Q: The target is a response regulator from Curvibacter, possibly just one domain of it.

Target sequence: MKQRTLLIDDEPNIISALKRVLVPVFSEQVDFYFTSDLAVALTWIREIEFDVVVSDYLMPDMSGLEFIQVARTLQPEVVAMMLSASTEFEVMRTAVNELNVFKYLSKPWIAEELCRDLSAALEKSANERYQRELASIGLMQFRPTSAKPQS

Starting minibinder: GFALVPDELLSPEQRARRRAYDALLRAFIKLHKHLREKGAPKEEIQGAFDAIAGWSAIVDSFDTPEEILALAERARELAKQ

In silico complex, binder last:
């Protein structure tokens, strides 16, 4: 079953460059959703379950950190990554400790590193989903098969 | 509905709701940006952000697209102040 990844960046040239790097590498594993529109991204998160979200940091209507906060309100289990210019890194470090962003990606990126980091995020998402499924089965195993609700 | 479903495959009612949802979300985003840019009190800026974060639950609480659009219009009026 294909995983789903959302990528948001307000610059169309960045979106095009991400497509050129990521789609050929991951097309068998991932359904990609690219947008430069914040409202489109949030609407997708409301209606489609995502494994990974990659957000630019500086966007005109809302910061990437604020976007990730909203995204996690809608999908608490989503794995988040940031894509940012190097000069923004120090400001973002303090905020990231509060939001538990899995990876930072610098702009401009090295294609091999971008692909490696996305693979790690996808693996983290799959592993966490597997662990939640195991926990669900274990919880059901403690439920007596003949038990009735008591009032 | 999925976000990927084209408008032409939705019923008229579904299209109206999709448009109302979009209008509300964009109005909340504009309000938050407006308050931040004018240096409004932190509580007001946080309230607008909370509206964005809770927007999905807010739209689900209304029965009709017209109610959602009315809220969107109120948010747009606040963004003029």
């Amino acid at each position: 079953m294909k995983q789903r990844t959302l990528l948001i960046d307000d610059e169309p040239n960045i979106i095009s460059a991400l497509k050129r790097v990521l789609v050929p590498v991951f097309s068998e594993q991932v359904d990609f959703y690219f947008t430069s529109d914040l409202a489109v991204a949030l609407t997708w998160i409301r209606e489609i379950e995502f494994d990974v979200v990659v957000s630019d940091y500086l966007m005109p209507d809302m910061s990437g950190l604020e976007f990730i906060q909203v995204a996690r309100t809608l999908q608490p289990e989503v794995v988040a990554m940031m894509l940012s210019a190097s000069t923004e890194f120090e400001v973002m470090r303090t905020a990231v400790n509060e939001l538990n962003v899995f990876k930072y990606l610098s702009k401009p990126w090295i294609a091999e590193e971008l692909c490696r980091d996305l693979s790690a995020a996808l693996e983290k998402s799959a592993n966490e989903r597997y662990q939640r499924e195991l926990a669900s089965i274990g919880l059901m195993q403690f439920r007596p098969t003949s038990a009735k609700p008591q009032s | 509905g999925f976000a990927l479903v084209p408008d032409e495959l939705l019923s008229p009612e579904q299209r109206a709701r999709r448009r109302a949802y979009d209008a509300l979300l964009r109005a909340f985003i504009k309000l938050h940006k407006h308050l931040r840019e004018k240096g409004a009190p932190k509580e007001e800026i946080q309230g607008a952000f909370d509206a964005i974060a809770g927007w999905s639950a807010i739209v689900d609480s209304f029965d009709t697209p017209e109610e959602i659009l009315a809220l969107a219009e109120r948010a747009r009026e606040l963004a003029k102040q």

A: All structures and changes in binding described here are predictions, not measurements.

Q: What does I29L/A53K do to the binder? Its I29 packs against the target's L38, A39 and D61, while A53 grazes V70 and T73.

A: The variant ranks worse, so the starting design remains the baseline, the best so far. L29 keeps only A39, K53 rests on V70, and the binder's R18 and Y21 gain polar contacts with the target's E47. Leucine's different branching may fit less snugly, though either mutation could be responsible.

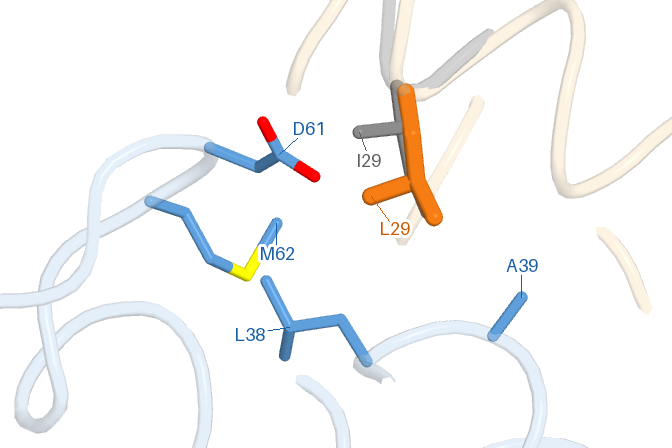
I29L beside target L38, A39, D61 and M62, with the old side chain gray, the new one orange and the target's residues blue. Only one of the repeated predictions is pictured each time, with dashes for its possible hydrogen bonds; some don't hold up in repeat predictions, and the text doesn't count them.

Q: And L25F/F49R? L25, in the binder's first helix, contacts target A39 and L42. F49, in the second, lies across M62, E66, Q69 and V70.

A: Predicted binding is far weaker, and no reliable complex emerges. The ring at 25 may crowd the site, or arginine may suit the partly hydrophobic patch poorly.

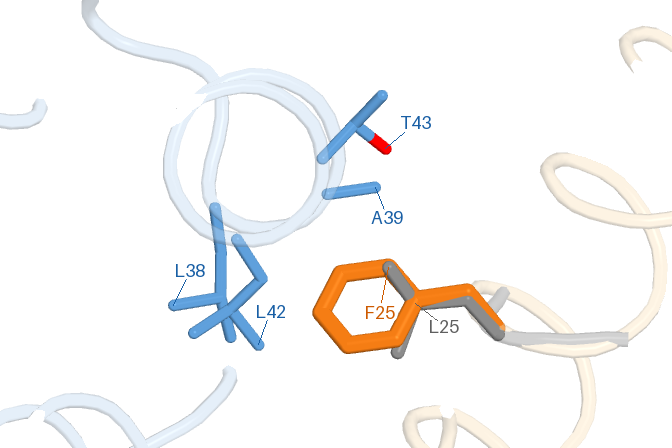
L25F, overlaid on the baseline's pose, near target L38, A39, L42 and T43.

Q: How about R26G/D60A? The binder's R26 touches target A39 and forms a salt bridge with D37, and its D60 forms another with R46.

A: Predicted affinity falls sharply, leaving the binder's placement uncertain. Both salt bridges become impossible and glycine can loosen a helix, but these costs cannot be separated.

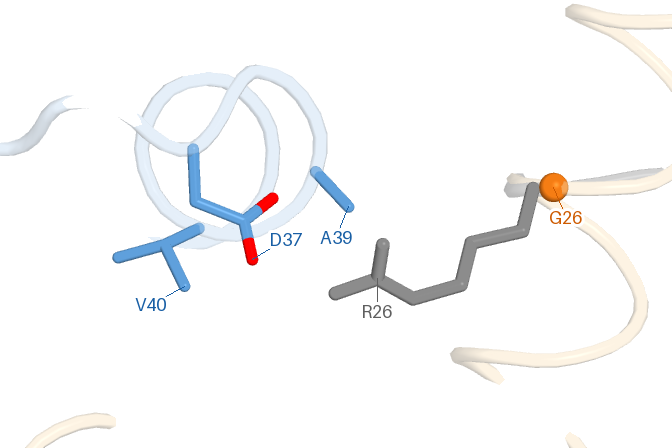
R26G with target D37, A39 and V40.

Q: What about L4V/A53P? L4, in the binder's opening loop, packs against target Y33 and I48, and A53 sits at the edge of V70 and T73.

A: It ranks far worse, with no dependable binding arrangement. Proline probably disrupts the second helix, although valine's shorter reach could also matter.

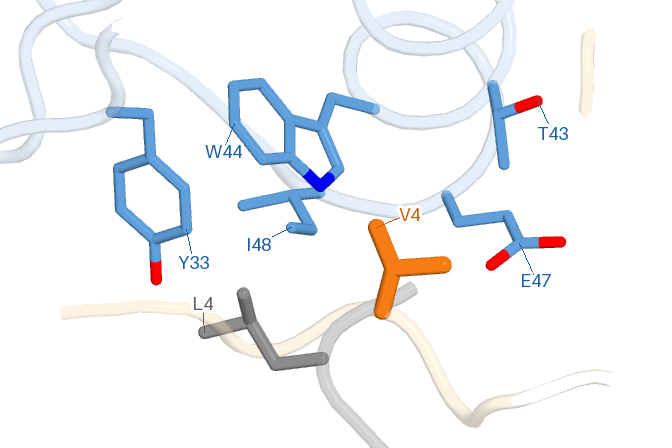
L4V among target Y33, T43, W44, E47 and I48.

Q: What does F49K do, replacing the ring that covers target M62, E66, Q69 and V70?

A: It is predicted to be harmful. K49 only brushes E66 and Q69, and the binder's I52 loses V70. New contacts from binder F2, I29 and H32 do not compensate. The patch seems to favor a broad nonpolar side chain over a charge complementing E66.

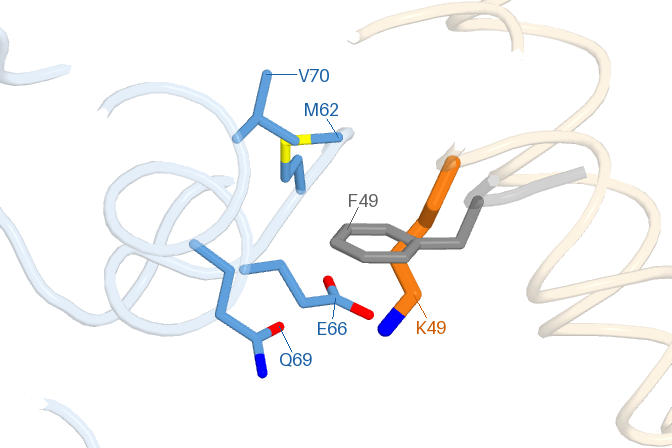
F49K facing target M62, E66, Q69 and V70.

Q: How does F2V/I29Y fare? F2 lightly touches the target's E47 and I48, and I29 sits against L38, A39 and D61.

A: Predicted affinity decreases greatly, and the binder finds no convincing position. Tyrosine may be too bulky at 29, but F2V could contribute.

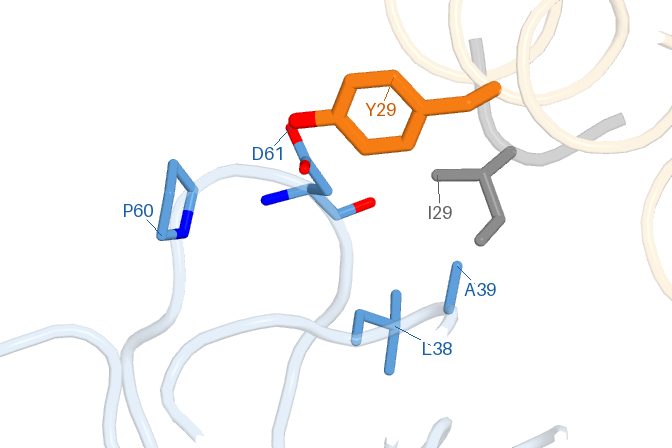
I29Y, overlaid on the baseline's pose, near target L38, A39, P60 and D61.

Q: And F2W/L25I, with F2 skimming target E47 and I48, and L25 resting on A39 and L42?

A: The pair is predicted to be harmless but no improvement, so the baseline stays. I25 keeps both partners, W2 only grazes target R4, E47 and I48, and the binder's Y21 gains a hydrogen bond to E47. Isoleucine plausibly preserves leucine's compact hydrophobic bulk.

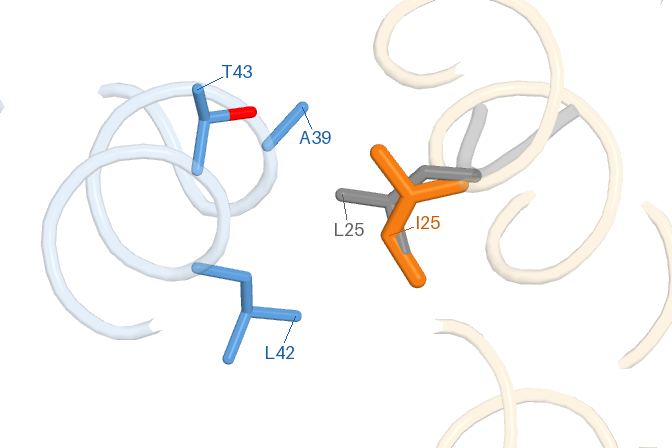
L25I next to target A39, L42 and T43.

Q: What does I29Y do alone, where isoleucine meets target L38, A39 and D61?

A: It ranks far worse, without a trustworthy complex. This mutation is therefore enough to account for the F2V/I29Y result, probably because the space cannot hold an aromatic ring.

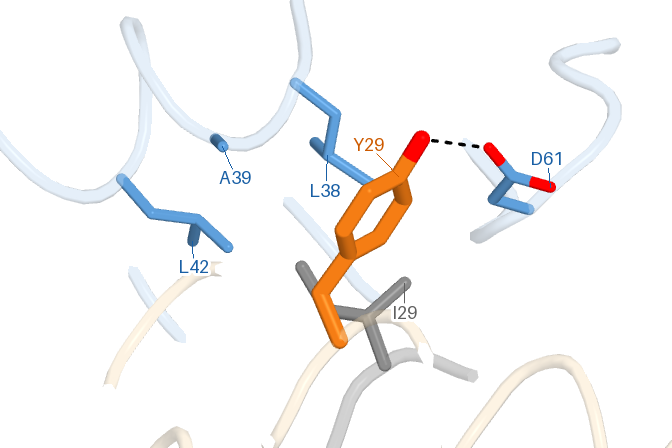
I29Y with target L38, A39, L42 and D61.

Q: What about L25F/K33E? L25 contacts target A39 and L42, while the binder's K33 lies against D61 and forms a salt bridge with it.

A: Predicted binding is much weaker, and the docking is unresolved. Glutamate would repel D61, and phenylalanine may crowd A39. Both variants containing L25F fare badly, but neither isolates it.

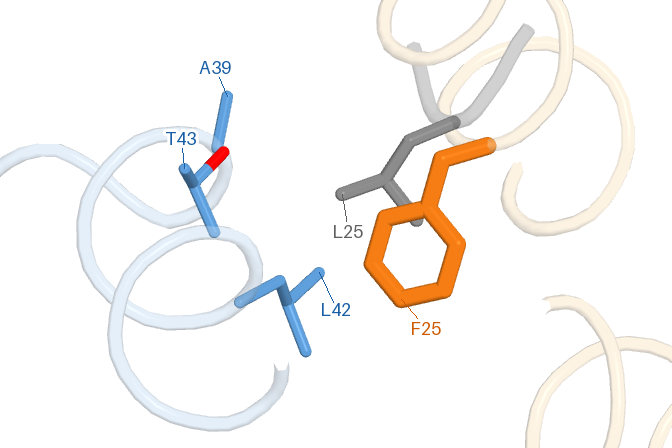
L25F beside target A39, L42 and T43.

Q: And L25M by itself, at that same contact with target A39 and L42?

A: Predicted affinity drops steeply, and no credible placement is found. Hydrophobicity alone seems insufficient: this spot may need the compact, branched shape of leucine or isoleucine.

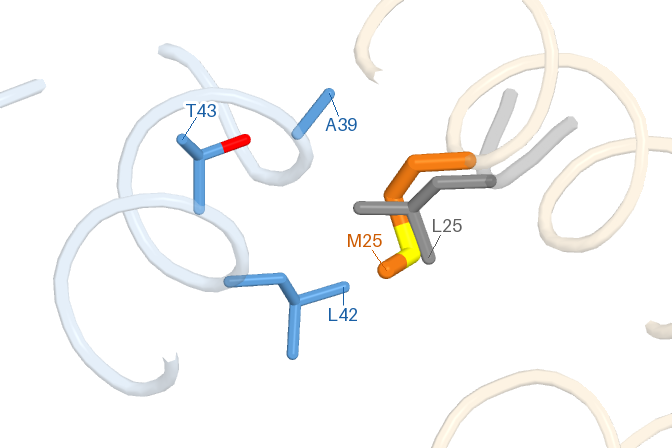
L25M beside target A39, L42 and T43.

Q: What happens with F2E/H32Y? F2 has only glancing contact with target E47 and I48, as does the binder's H32 with D61 and E66.

A: Predicted binding is stronger, and this becomes the baseline. Y32 packs against target M62 and E66 and hydrogen-bonds to E66. E2 makes a backbone hydrogen bond to the target's Y33, and the binder's G1 pairs backbone to backbone with target F32. Tyrosine's longer reach and a better-anchored loop could each contribute.

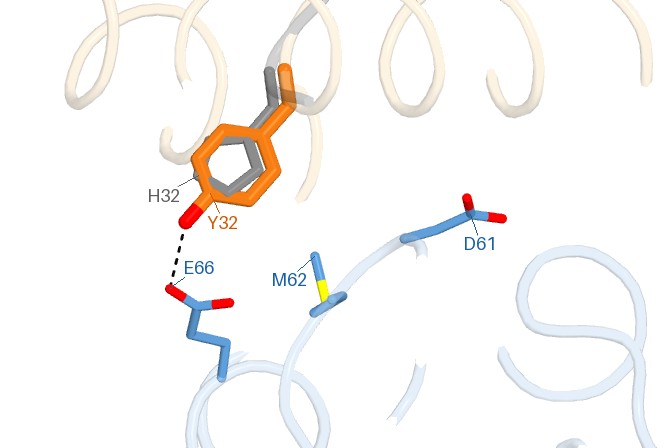
H32Y with target D61, M62 and E66.

Q: How does K33L/I52V compare? K33 pairs its charge with target D61, and I52, in the binder's second helix, packs against M62 and V70.

A: It ranks far worse. L33 merely brushes P60 and D61, and V52 keeps M62 but loses V70. The missing salt bridge and the reduced hydrophobic cover are both plausible causes.

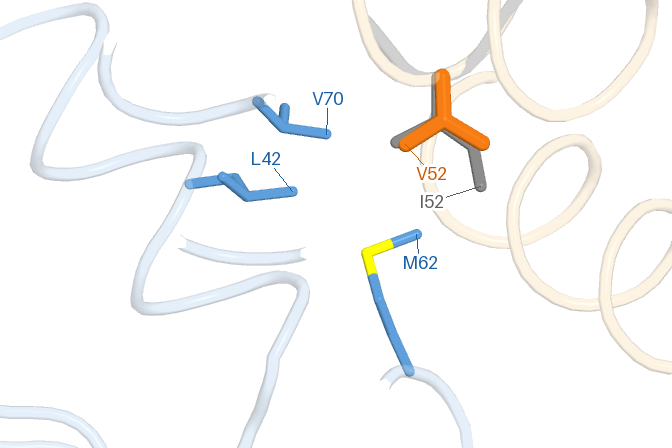
I52V near target L42, M62 and V70.

Q: What about Y21Q? That tyrosine, in the binder's first helix, leans on the target's R46.

A: Predicted affinity rises, and Y21Q is carried forward. Q21 only skims R46 and E47, and the binder's E2 loses its backbone hydrogen bond to target Y33. The contacts do not explain the gain.

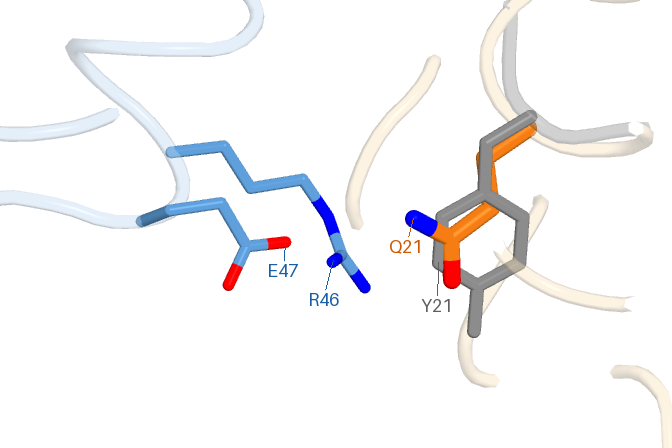
Y21Q next to target R46 and E47.

Q: And F49L, changing the ring on target M62, E66, Q69 and V70?

A: Predicted affinity decreases. L49 reaches only M62 and E66, and the binder's Y32 stops packing against E66. Together with F49K, this suggests that the ring's breadth matters as well as its nonpolar character.

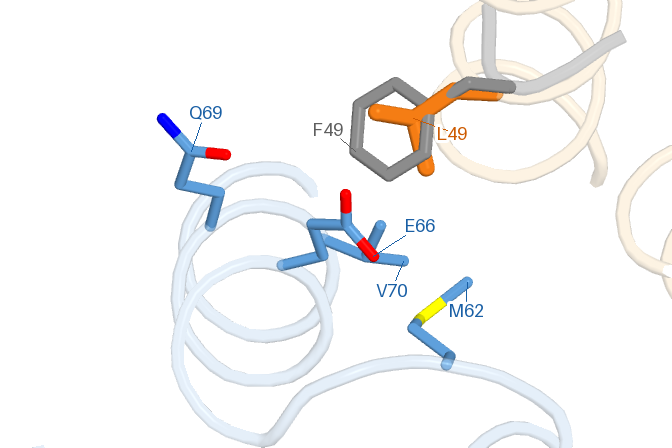
F49L facing target M62, E66, Q69 and V70.

Q: What does D22Q/I29M/Y32R/D60Y do? The binder's D22 grazes target A39, I29 packs against L38, A39 and D61, Y32 contacts and hydrogen-bonds to E66, and D60 forms a salt bridge with R46.

A: The set is predicted to be very harmful, and the complex is poorly defined. Three established contacts change at once, so no single mutation can be blamed.

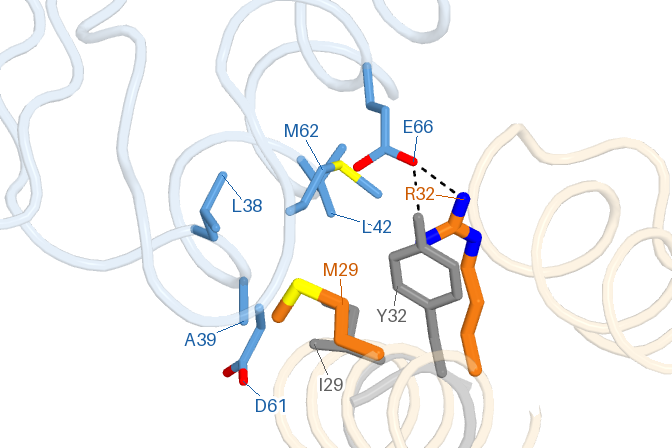
I29M and Y32R with target L38, A39, L42, D61, M62 and E66.

Q: How about A3E/L4M in the binder's loop? In the current baseline, A3 just reaches target I48, and L4 lies against W44, E47 and I48.

A: Predicted affinity is about the same, so neither is kept. M4 adds target T43 to those contacts, while E3 comes near the like-charged D31. Extra packing and repulsion may cancel, or both may matter little.

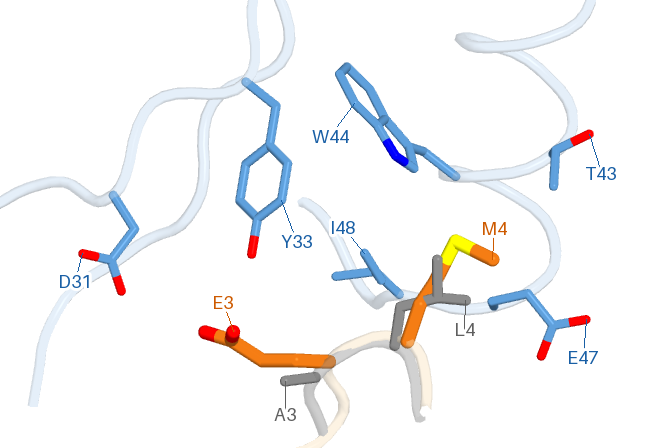
L4M and A3E near target D31, Y33, T43, W44, E47 and I48.

Q: What about F28Y/K33R/G54R/L71E? K33 has its salt bridge to target D61, while the other three binder residues make no lasting contact with the target.

A: This variant ranks better and becomes the baseline. R33 keeps the salt bridge and also packs against P60 and D61, while the others still have no steady partner. Arginine's broader charged end may help, but so might effects on the binder itself, such as replacing a helical glycine.

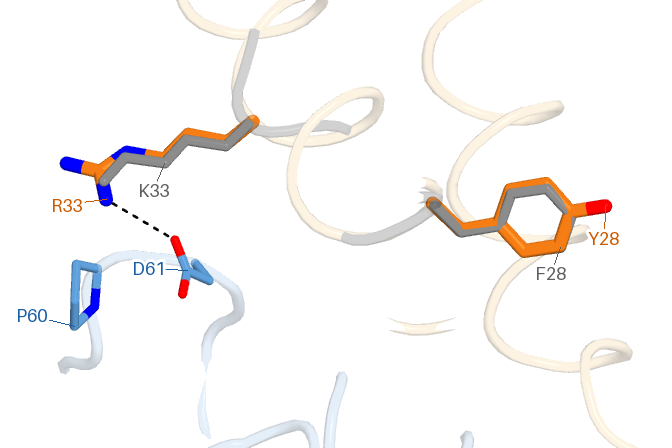
K33R and F28Y with target P60 and D61.

Q: And Q46K/D50N? Both sit in the binder's second helix, without consistent target contact.

A: The ranking is essentially unchanged, and the baseline stands. Neither new residue engages the target steadily, which probably explains the lack of effect.

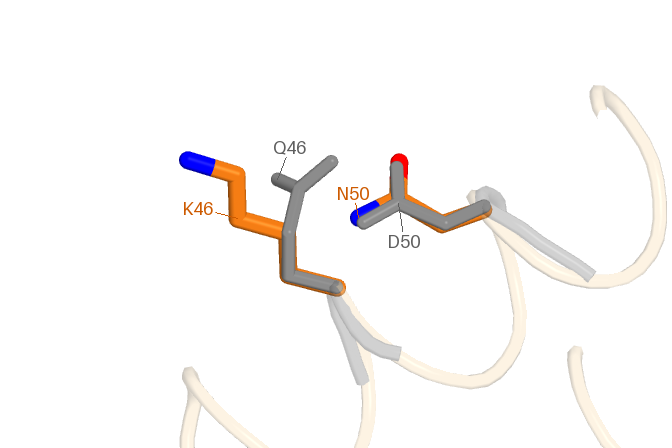
Q46K and D50N, with no target residue close enough to be drawn.

Q: Which design is best overall?

A: The one combining F2E/H32Y, Y21Q and F28Y/K33R/G54R/L71E. It ranks far better than the start, and its interface is predicted with confidence.

Its sequence: GEALVPDELLSPEQRARRRAQDALLRAYIKLYRHLREKGAPKEEIQGAFDAIARWSAIVDSFDTPEEILAEAERARELAKQ

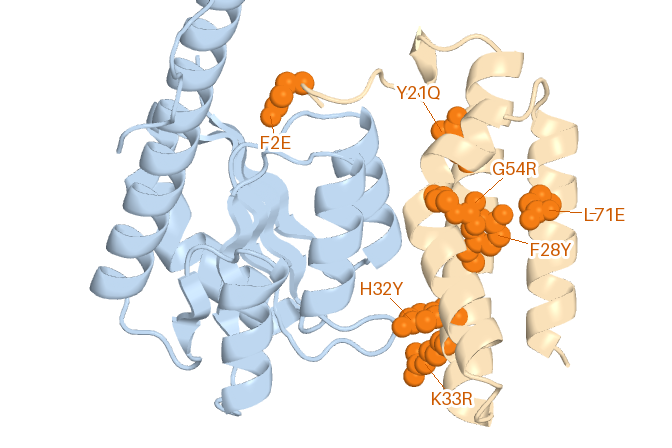
The whole final complex, with the target pale blue, the binder pale orange and side chains that differ from the start as orange spheres.

Q: What does this target want from a binder?

A: The predictions favor a closely fitted hydrophobic center. That means leucine or isoleucine at binder position 25, against target A39 and L42, isoleucine at 29, against L38, A39 and D61, and phenylalanine at 49, across M62, E66, Q69 and V70. The binder's I52 and W55 extend this surface over target M62, L42 and R46, and its L4 rests on W44, E47 and I48. Neither I52 nor L4 is mutated alone, and W55 is untested.

Around that center, the best design pairs binder R26 with target D37, R33 with D61, and D60 with R46. Hydrogen bonds link binder Y32 to target E66, S56 to R46, and R36 to the backbone of P60 and D61, though their individual worth is not isolated. At binder position 21, glutamine is favored over tyrosine.

The clearest things to avoid in the binder are methionine at 25, tyrosine at 29, and lysine or leucine at 49. On evidence from combined mutations only, the predictions also disfavor phenylalanine at 25, proline in the second helix and removing the salt bridges.